A binder for this site on CutA, a divalent cation tolerance protein from Maribacter, had to cover greasy side chains while accommodating the charged and polar ones among them. Leucines lay beside lysines on a surface of helix, strand and loop, and burying the first risked stripping water from the second.

Target sequence: MILAHIIAKDRKQALKIINLLMDQKLLLQAVVSEKTVYEKKNAQGQLVSSKQTLIIGKTKALLFKTINDVLKTNFKTNMPMLYSVPIVYMDEELASLIRENTAKV

Starting nanobody: EVQLVESGGGLVQAGGSLRLFCAASGFPVSKYIIAWLRQAPGKRREWVALILPNGSTFYADSVKDRFTISRDNAKNTVSLQMNSLKPEDTAIYFCARVDLWRSDLWGQGTQVTVSS

Here is the predicted structure of the unmutated complex.
């Protein structure tokens, strides 16, 4: 299991991303943090700040490249930032609840 | 009971083609991510191709443009067409239902051997 961190331009884009990925079974539940301050340096070495929307969702490592490709296809001009964080340890009871909480088809 | 069964493996010469089949029972393939993975001797299992519920397909760089995953919802099967086969493609090939809530469902695998 990994955490996919997705930084969207705004809440509207974030909801589109979440719906797209969840509809395709690519993302399990998402925490959304609106108005997250994103900072980077420009080519002149100046710090530039913006407010963006952070999505944190659970997924599998084998799906990361597929998530990246899906986002590239659907958001060509406004590609969100995507990276992953490995889950090194998880409480066994929480891990069991995640495995057991499924929608029957 | 849910189940995946692979078939179509065998021995083929380099440059040849082979088509693998994955038959699912107990669930509709159209509602899940279905993936093909492979494992060569002494190596980790690696993903090869996958198909999303909406029908979109994705491939590992090593097989892109040579392999094609497809889905037949009426027969409840997923297939892998493998063209321009190389000795490096020699592996046990598995189909899997990828599931974020539960453990993945695996078939037993089918051996593909590509001779020089």
């Amino acid at each position: 299991m990994i955490l996919a961190h997705i930084i969207a331009k705004d809440r509207k884009q974030a909801l589109k991303i979440i719906n797209l990925l969840m509809d395709q079974k690519l993302l399990l539940q998402a925490v959304v943090s609106e108005k997250t301050v994103y900072e980077k340096k420009n080519a002149q070495g100046q710090l530039v700040s913006s407010k963006q929307t952070l999505i944190i969702g659970k997924t599998k490592a084998l799906l990361f490249k597929t998530i990246n490709d899906v986002l590239k296809t659907n958001f060509k001009t406004n590609m969100p930032m995507l990276y992953s964080v490995p889950i090194v340890y998880m409480d066994e009871e929480l891990a069991s609840l995640i495995r057991e909480n499924t929608a029957k088809v | 009971e849910v189940q995946l069964v692979e078939s179509g493996g065998g021995l083929v010469q380099a440059g040849g083609s082979l088509r693998l089949f994955c038959a699912a029972s107990g669930f509709p393939v159209s509602k899940y991510i279905i993936a093909w993975l492979r494992q060569a001797p002494g190596k980790r299992r690696e993903w090869v191709a996958l198909i999303l519920p909406n029908g979109s397909t994705f491939y590992a760089d090593s097989v892109k443009d040579r392999f094609t995953i497809s889905r037949d919802n009426a027969k409840n099967t997923v297939s892998l067409q493998m063209n321009s086969l190389k000795p490096e493609d020699t592996a046990i090939y598995f189909c899997a239902r990828v599931d974020l809530w539960r453990s993945d469902l695996w078939g037993q695998g089918t051996q593909v051997t590509v001779s020089s």

Structures and binding effects alike were computed, not measured. Numbering runs sequentially along each chain rather than by an antibody scheme. Every edit was to the nanobody, and each mutant was made from and compared with the best so far, called the working design.

## Mutant 1

Tyr32 to Phe, Leu52 to Asn and Arg102 to Tyr touched all three binding loops. Tyr32 had rested on target Val105, Leu52 on target Gln24, Leu26 and Thr66, and Arg102 had hydrogen-bonded to target Thr102. The mutant was predicted to hold on more loosely and was dropped. No reliable pose emerged, leaving the cause unclear.

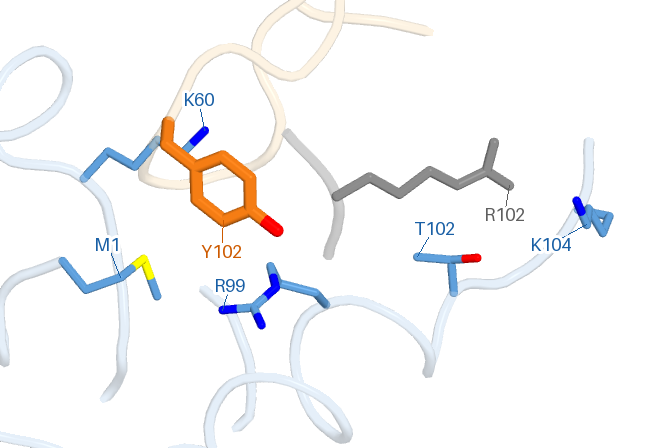
Arg102 to Tyr on the earlier pose, with the old side chain gray, the new one orange, and target residues including Lys60 and Thr102 blue. Each close-up shows one of several predicted models, with close polar atoms joined by dashes; the text follows the consensus of the predictions, so the two can differ.

## Mutant 2

Leu100 to Asp, Arg102 to Lys and Asp104 to Thr altered CDR3. Leu100 had lain against target Leu27, Leu28, Thr59 and Lys60, Arg102 had bonded to target Thr102, and Asp104 had formed a salt bridge with target Lys60. Predicted binding was weaker, and the starting design stayed. The complex was unresolved, though placing a charge among leucines and removing an ion pair were both plausible costs.

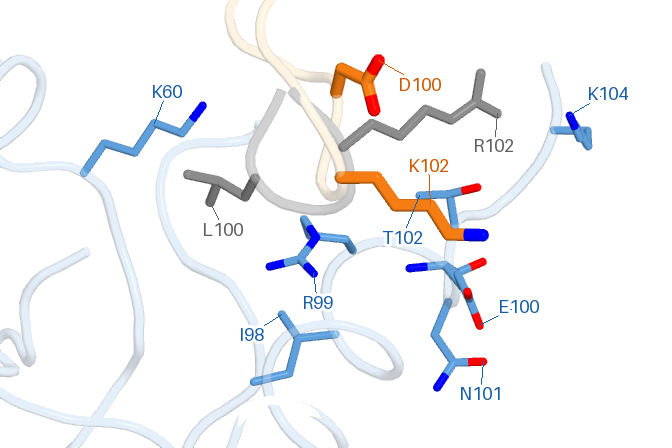
Leu100 to Asp and Arg102 to Lys on the earlier pose, near target Lys60 and Thr102.

## Mutant 3

Tyr32 to Arg and Phe58 to Tyr replaced the CDR1 contact with target Val105 and the CDR2 ring lying on target Thr66, Asp69 and Val70. In silico this looked like a downgrade, and it was set aside. Without a dependable pose, neither edit could be singled out.

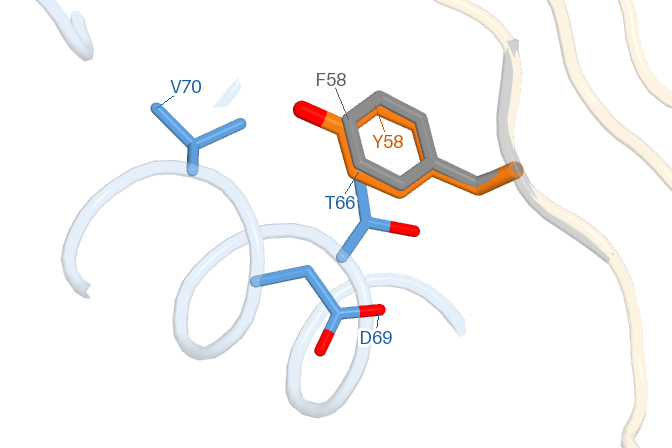
Phe58 to Tyr on the earlier pose, beside target Thr66, Asp69 and Val70.

## Mutant 4

Lys31 to Glu reversed a CDR1 charge that had grazed target Lys25. Trp101 to Arg replaced a CDR3 ring spread across target Leu28, Gln29, Ile98 and Thr102. Predicted affinity rose sharply, and this became the working design.

Glu31 made a backbone hydrogen bond with target Lys25, while Arg101 kept only target Leu28. Elsewhere, binder Asp61 gained a salt bridge to target Lys65, and binder Arg102 a backbone hydrogen bond to target Lys60. Relieving repulsion between lysines may have helped, but the edits shared the credit.

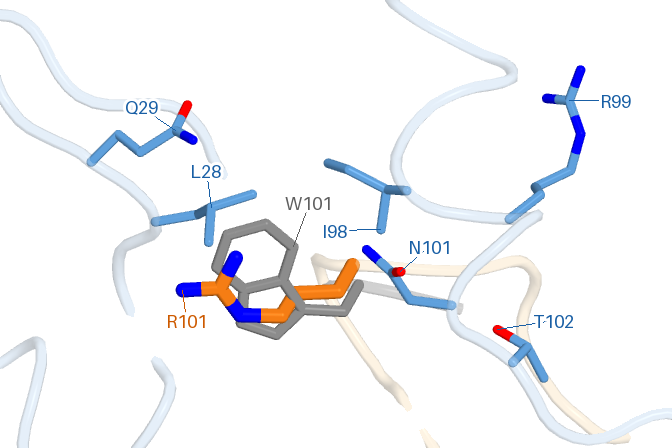
Trp101 to Arg, with target Leu28, Gln29, Ile98 and Thr102.

## Mutant 5

Leu100 to Asn put an amide in place of the side chain covering target Leu26, Leu27, Leu28, Thr59 and Lys60. The modelled partners associated far less readily, so the edit was discarded. No convincing pose remained. Since asparagine is close to leucine in size, the position probably needed nonpolar surface.

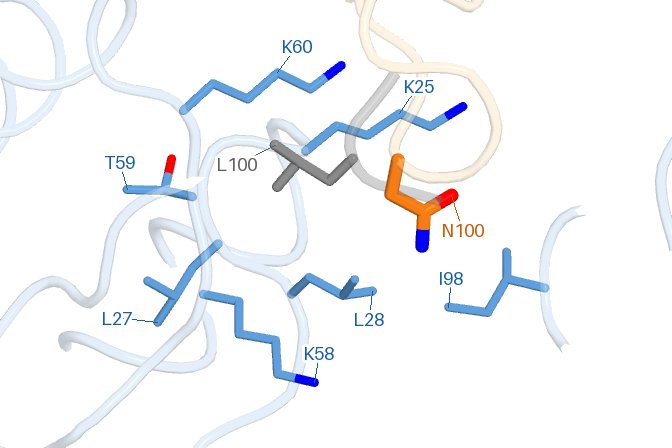
Leu100 to Asn on the earlier pose, among target Leu27, Leu28, Thr59 and Lys60.

## Mutant 6

Arg101 to Leu removed a positive charge from a residue touching target Leu28. The change seemed to hurt predicted binding badly and was not kept. Leu101 still met target Leu28, but the distant salt bridge from binder Asp61 to target Lys65 disappeared. Local packing did not explain the loss, and the whole binder may have shifted.

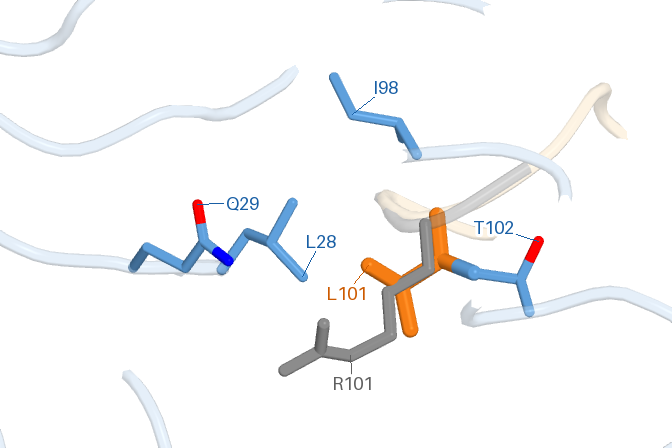
Arg101 to Leu, near target Leu28, Gln29 and Ile98.

## Mutant 7

Phe58 to His changed the ring lying on target Thr66, Asp69 and Val70. The binder was predicted to grip more tightly, and the edit joined the working design. His58 touched only target Thr66, while its neighbour Tyr59 gained a backbone hydrogen bond to target Lys65. The smaller, more polar ring may have let this stretch settle closer to the target helix.

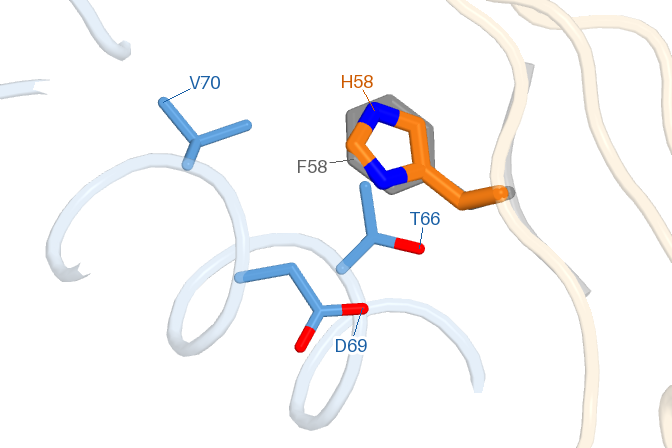
Phe58 to His, beside target Thr66, Asp69 and Val70.

## Mutant 8

Ile33 to Ser shortened the CDR1 residue covering target Lys25, Leu26 and Leu63, and Asp104 to Gln neutralized the partner of target Lys60. Computed binding was much weaker, and both were dropped. The binder could not be placed reliably. Lost hydrophobic cover, lost charge pairing or both could have been responsible.

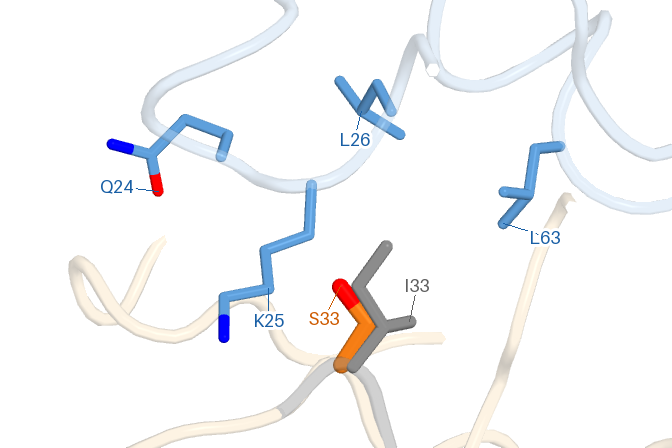
Ile33 to Ser on the earlier pose, facing target Lys25, Leu26 and Leu63.

## Mutant 9

Pro53 to Gly removed a CDR2 ring resting on target Gln24. Leu100 to Phe enlarged the residue lying across target Leu26 to Leu28, Thr59 and Lys60. The pair looked like a major downgrade in silico and was not retained. The pose was uncertain, but glycine may have loosened its loop, or phenylalanine may have been too bulky.

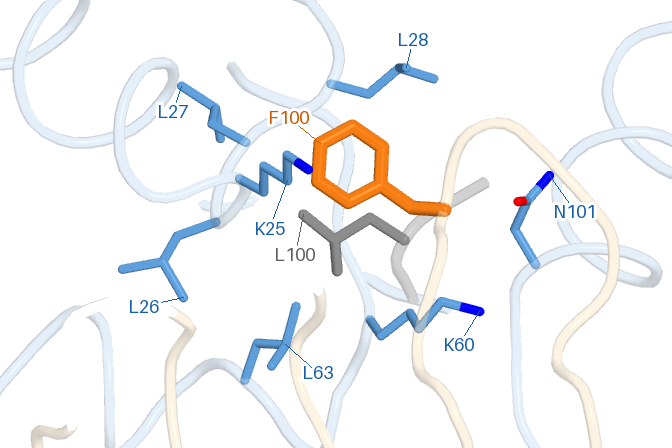
Leu100 to Phe, among target Leu26, Leu27, Leu28 and Lys60.

## Mutant 10

Leu50 to Asn, Leu52 to Asp and Asn54 to Ile rearranged the polarity of CDR2. Both leucines had touched target Thr66, Leu52 also target Gln24 and Leu26, and Asn54 had lain against target Gln24 with a backbone hydrogen bond. Predicted affinity fell steeply, leaving the working design unchanged. No credible complex formed, perhaps because polar groups are costly to bury where leucines had fitted.

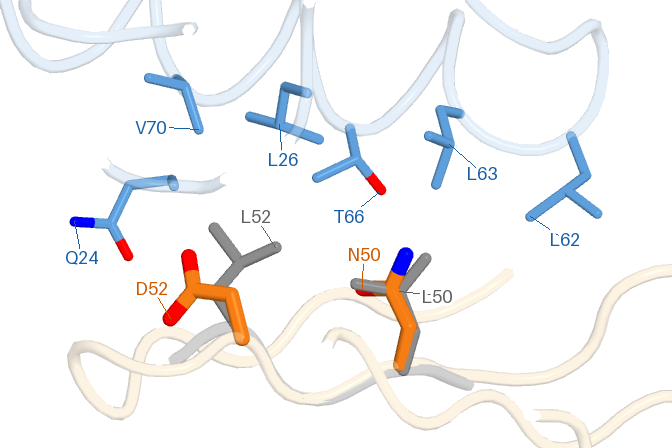
Leu52 to Asp and Leu50 to Asn on the earlier pose, near target Gln24, Leu26 and Thr66.

## Mutant 11

Ile34 to Met changed a CDR1 residue with no stable target contact. In CDR3, Val98 to Ile added a carbon against target Leu62 and Leu63, and Ser103 to Gly removed a side chain that had brushed target Lys60. The modelled partners associated more readily, and all three edits were carried forward.

Ile98 kept both leucine contacts, while Met34 and Gly103 made no lasting ones. Binder Leu100 now reached target Leu63, though binder Asp99 lost its backbone hydrogen bond to target Lys60. Snugger packing around the leucines was a plausible reason, but no edit was tested alone.

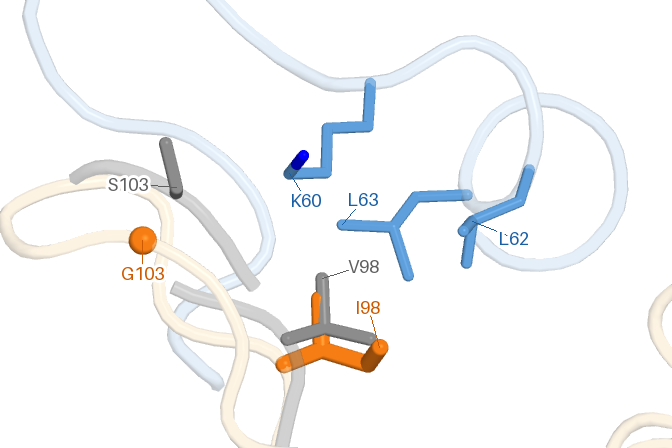
Val98 to Ile and Ser103 to Gly, with target Lys60, Leu62 and Leu63.

## Mutant 12

Ile33 to Arg, Pro53 to Gly and Asp104 to Gly replaced, respectively, the cover on target Lys25, Leu26 and Leu63, the contact with target Gln24, and the salt bridge to target Lys60. Together they seemed to do serious harm to predicted binding and were discarded. No pose was trustworthy. Arginine beside a target lysine was one suspect, and the added flexibility and missing acid were others.

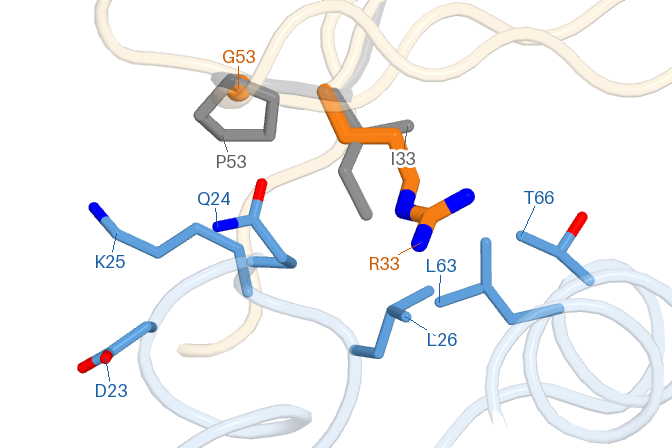
Ile33 to Arg and Pro53 to Gly on the earlier pose, near target Gln24, Lys25, Leu26 and Leu63.

## Mutant 13

Arg101 to Lys kept the charge on a residue that by now only skimmed target Leu28. The binder was expected to hold on about as tightly as before, so arginine stayed. Lys101 lay against target Leu28, and binder Ile98 picked up target Lys60. Alongside the leucine result, this suggested that a long, positive side chain mattered more here than the contact itself.

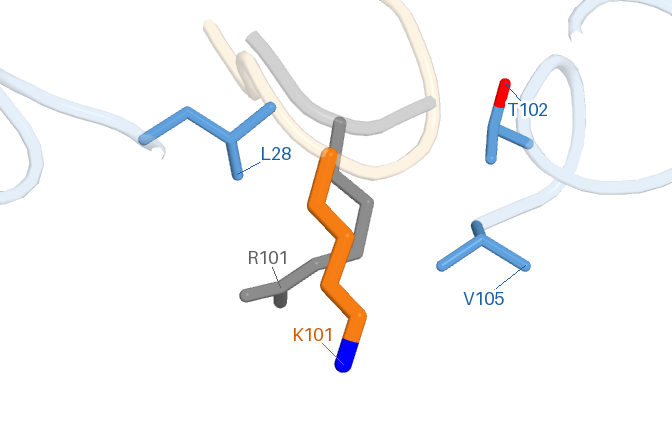
Arg101 to Lys, with target Leu28, Thr102 and Val105.

## Mutant 14

Leu52 to Val shortened the side chain spanning target Gln24, Leu26 and Thr66. Predicted binding was weaker, and leucine was retained. Val52 reached only target Gln24. Being hydrophobic was apparently not enough without the length to span the patch.

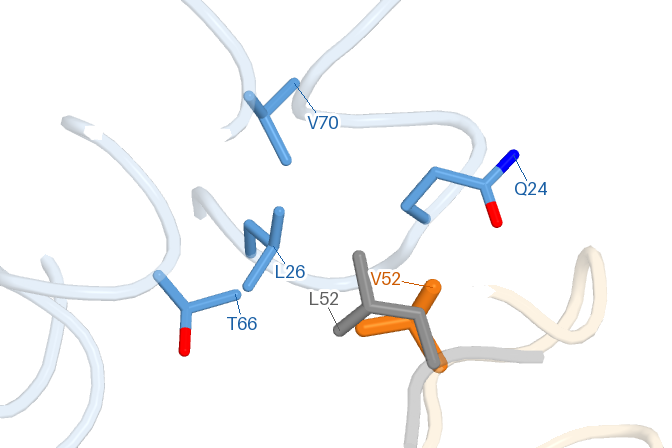
Leu52 to Val, facing target Gln24, Leu26 and Thr66.

## Mutant 15

Leu50 to Asp, Ile98 to Leu and Leu100 to Pro altered three nonpolar contacts. Leu50 had touched target Thr66, Ile98 target Leu62 and Leu63, and Leu100 target Leu26 to Leu28, Thr59, Lys60 and Leu63. The computed verdict was a large downgrade, and none was kept. The binding mode was undetermined, though a buried acid or a proline constraining CDR3 could have disrupted it.

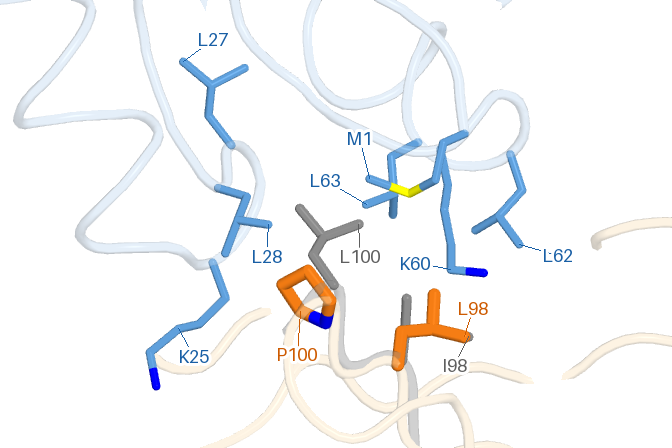
Leu100 to Pro and Ile98 to Leu on the earlier pose, near target Leu28, Lys60, Leu62 and Leu63.

## Mutant 16

Ile33 to Leu, Pro53 to Ser and Tyr59 to Asp changed CDR1 and CDR2. Ile33 had covered target Lys25, Leu26 and Leu63, Pro53 had rested on target Gln24, and Tyr59 had shared a backbone hydrogen bond with target Lys65. Predicted affinity dropped a long way, and the working design stood.

Leu33 kept only target Leu63, Ser53 just grazed target Asp23 and Gln24, and Asp59 preserved the hydrogen bond. Thinner packing over the target's Gln24 to Leu26 stretch was the likeliest explanation, although the edits were not separated.

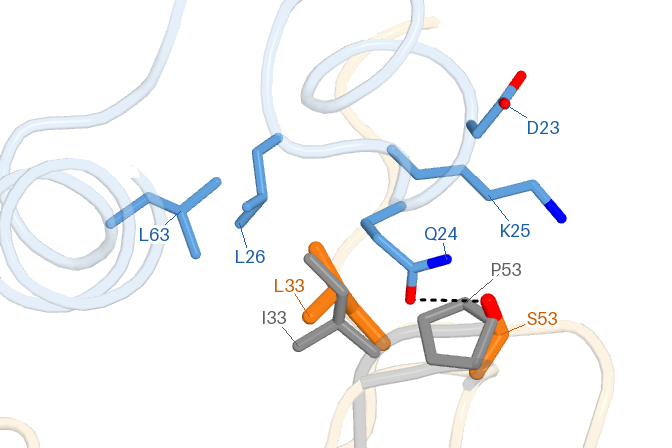
Ile33 to Leu and Pro53 to Ser, with target Asp23, Gln24, Lys25, Leu26 and Leu63.

## The resulting design

The best overall was mutant 11, carrying Lys31 to Glu, Ile34 to Met, Phe58 to His, Val98 to Ile, Trp101 to Arg and Ser103 to Gly. It was predicted to bind far better than the start, with moderate confidence in the modelled interface.

Final nanobody: EVQLVESGGGLVQAGGSLRLFCAASGFPVSEYIMAWLRQAPGKRREWVALILPNGSTHYADSVKDRFTISRDNAKNTVSLQMNSLKPEDTAIYFCARIDLRRGDLWGQGTQVTVSS

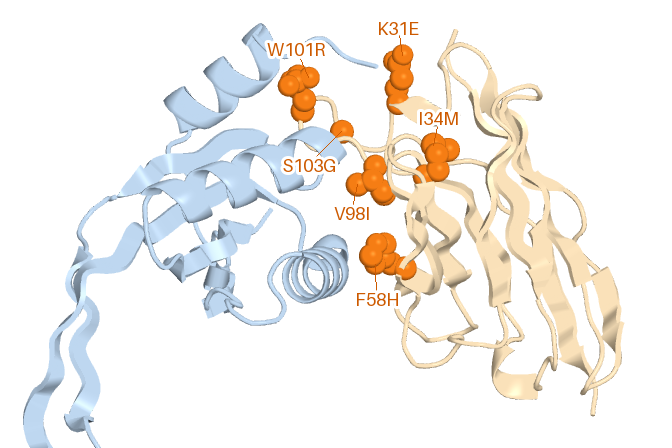
The whole final complex, with the target pale blue, the binder pale orange and side chains differing from the start as orange spheres.

## What the target wanted

The predictions favored well-fitted aliphatic side chains over the target's Leu26 to Leu28, Leu62, Leu63 and Thr66. Binder Ile33, Leu50, Leu52, Ile98 and Leu100 supplied them, with framework Trp47 against target Leu62 and Lys65. Single edits supported Leu100 and Leu52, while evidence for the other aliphatic positions came from combinations.

Around that core, the favored design met the target's lysines with acids: binder Asp104 paired with Lys60, Asp61 paired with Lys65, and Glu31 made a backbone hydrogen bond with Lys25. Binder Pro53 and Asn54 covered target Gln24. Histidine was preferred to phenylalanine at binder position 58, and arginine or lysine suited position 101.

The predictions argued against a polar residue at binder position 100, a shorter one at 52 and leucine at 101. Less directly, they discouraged charging the core or replacing binder Pro53 or Asp104. More contact was no guarantee of better predicted binding, since positions 58 and 101 both touched less of the target in the final design than at the start.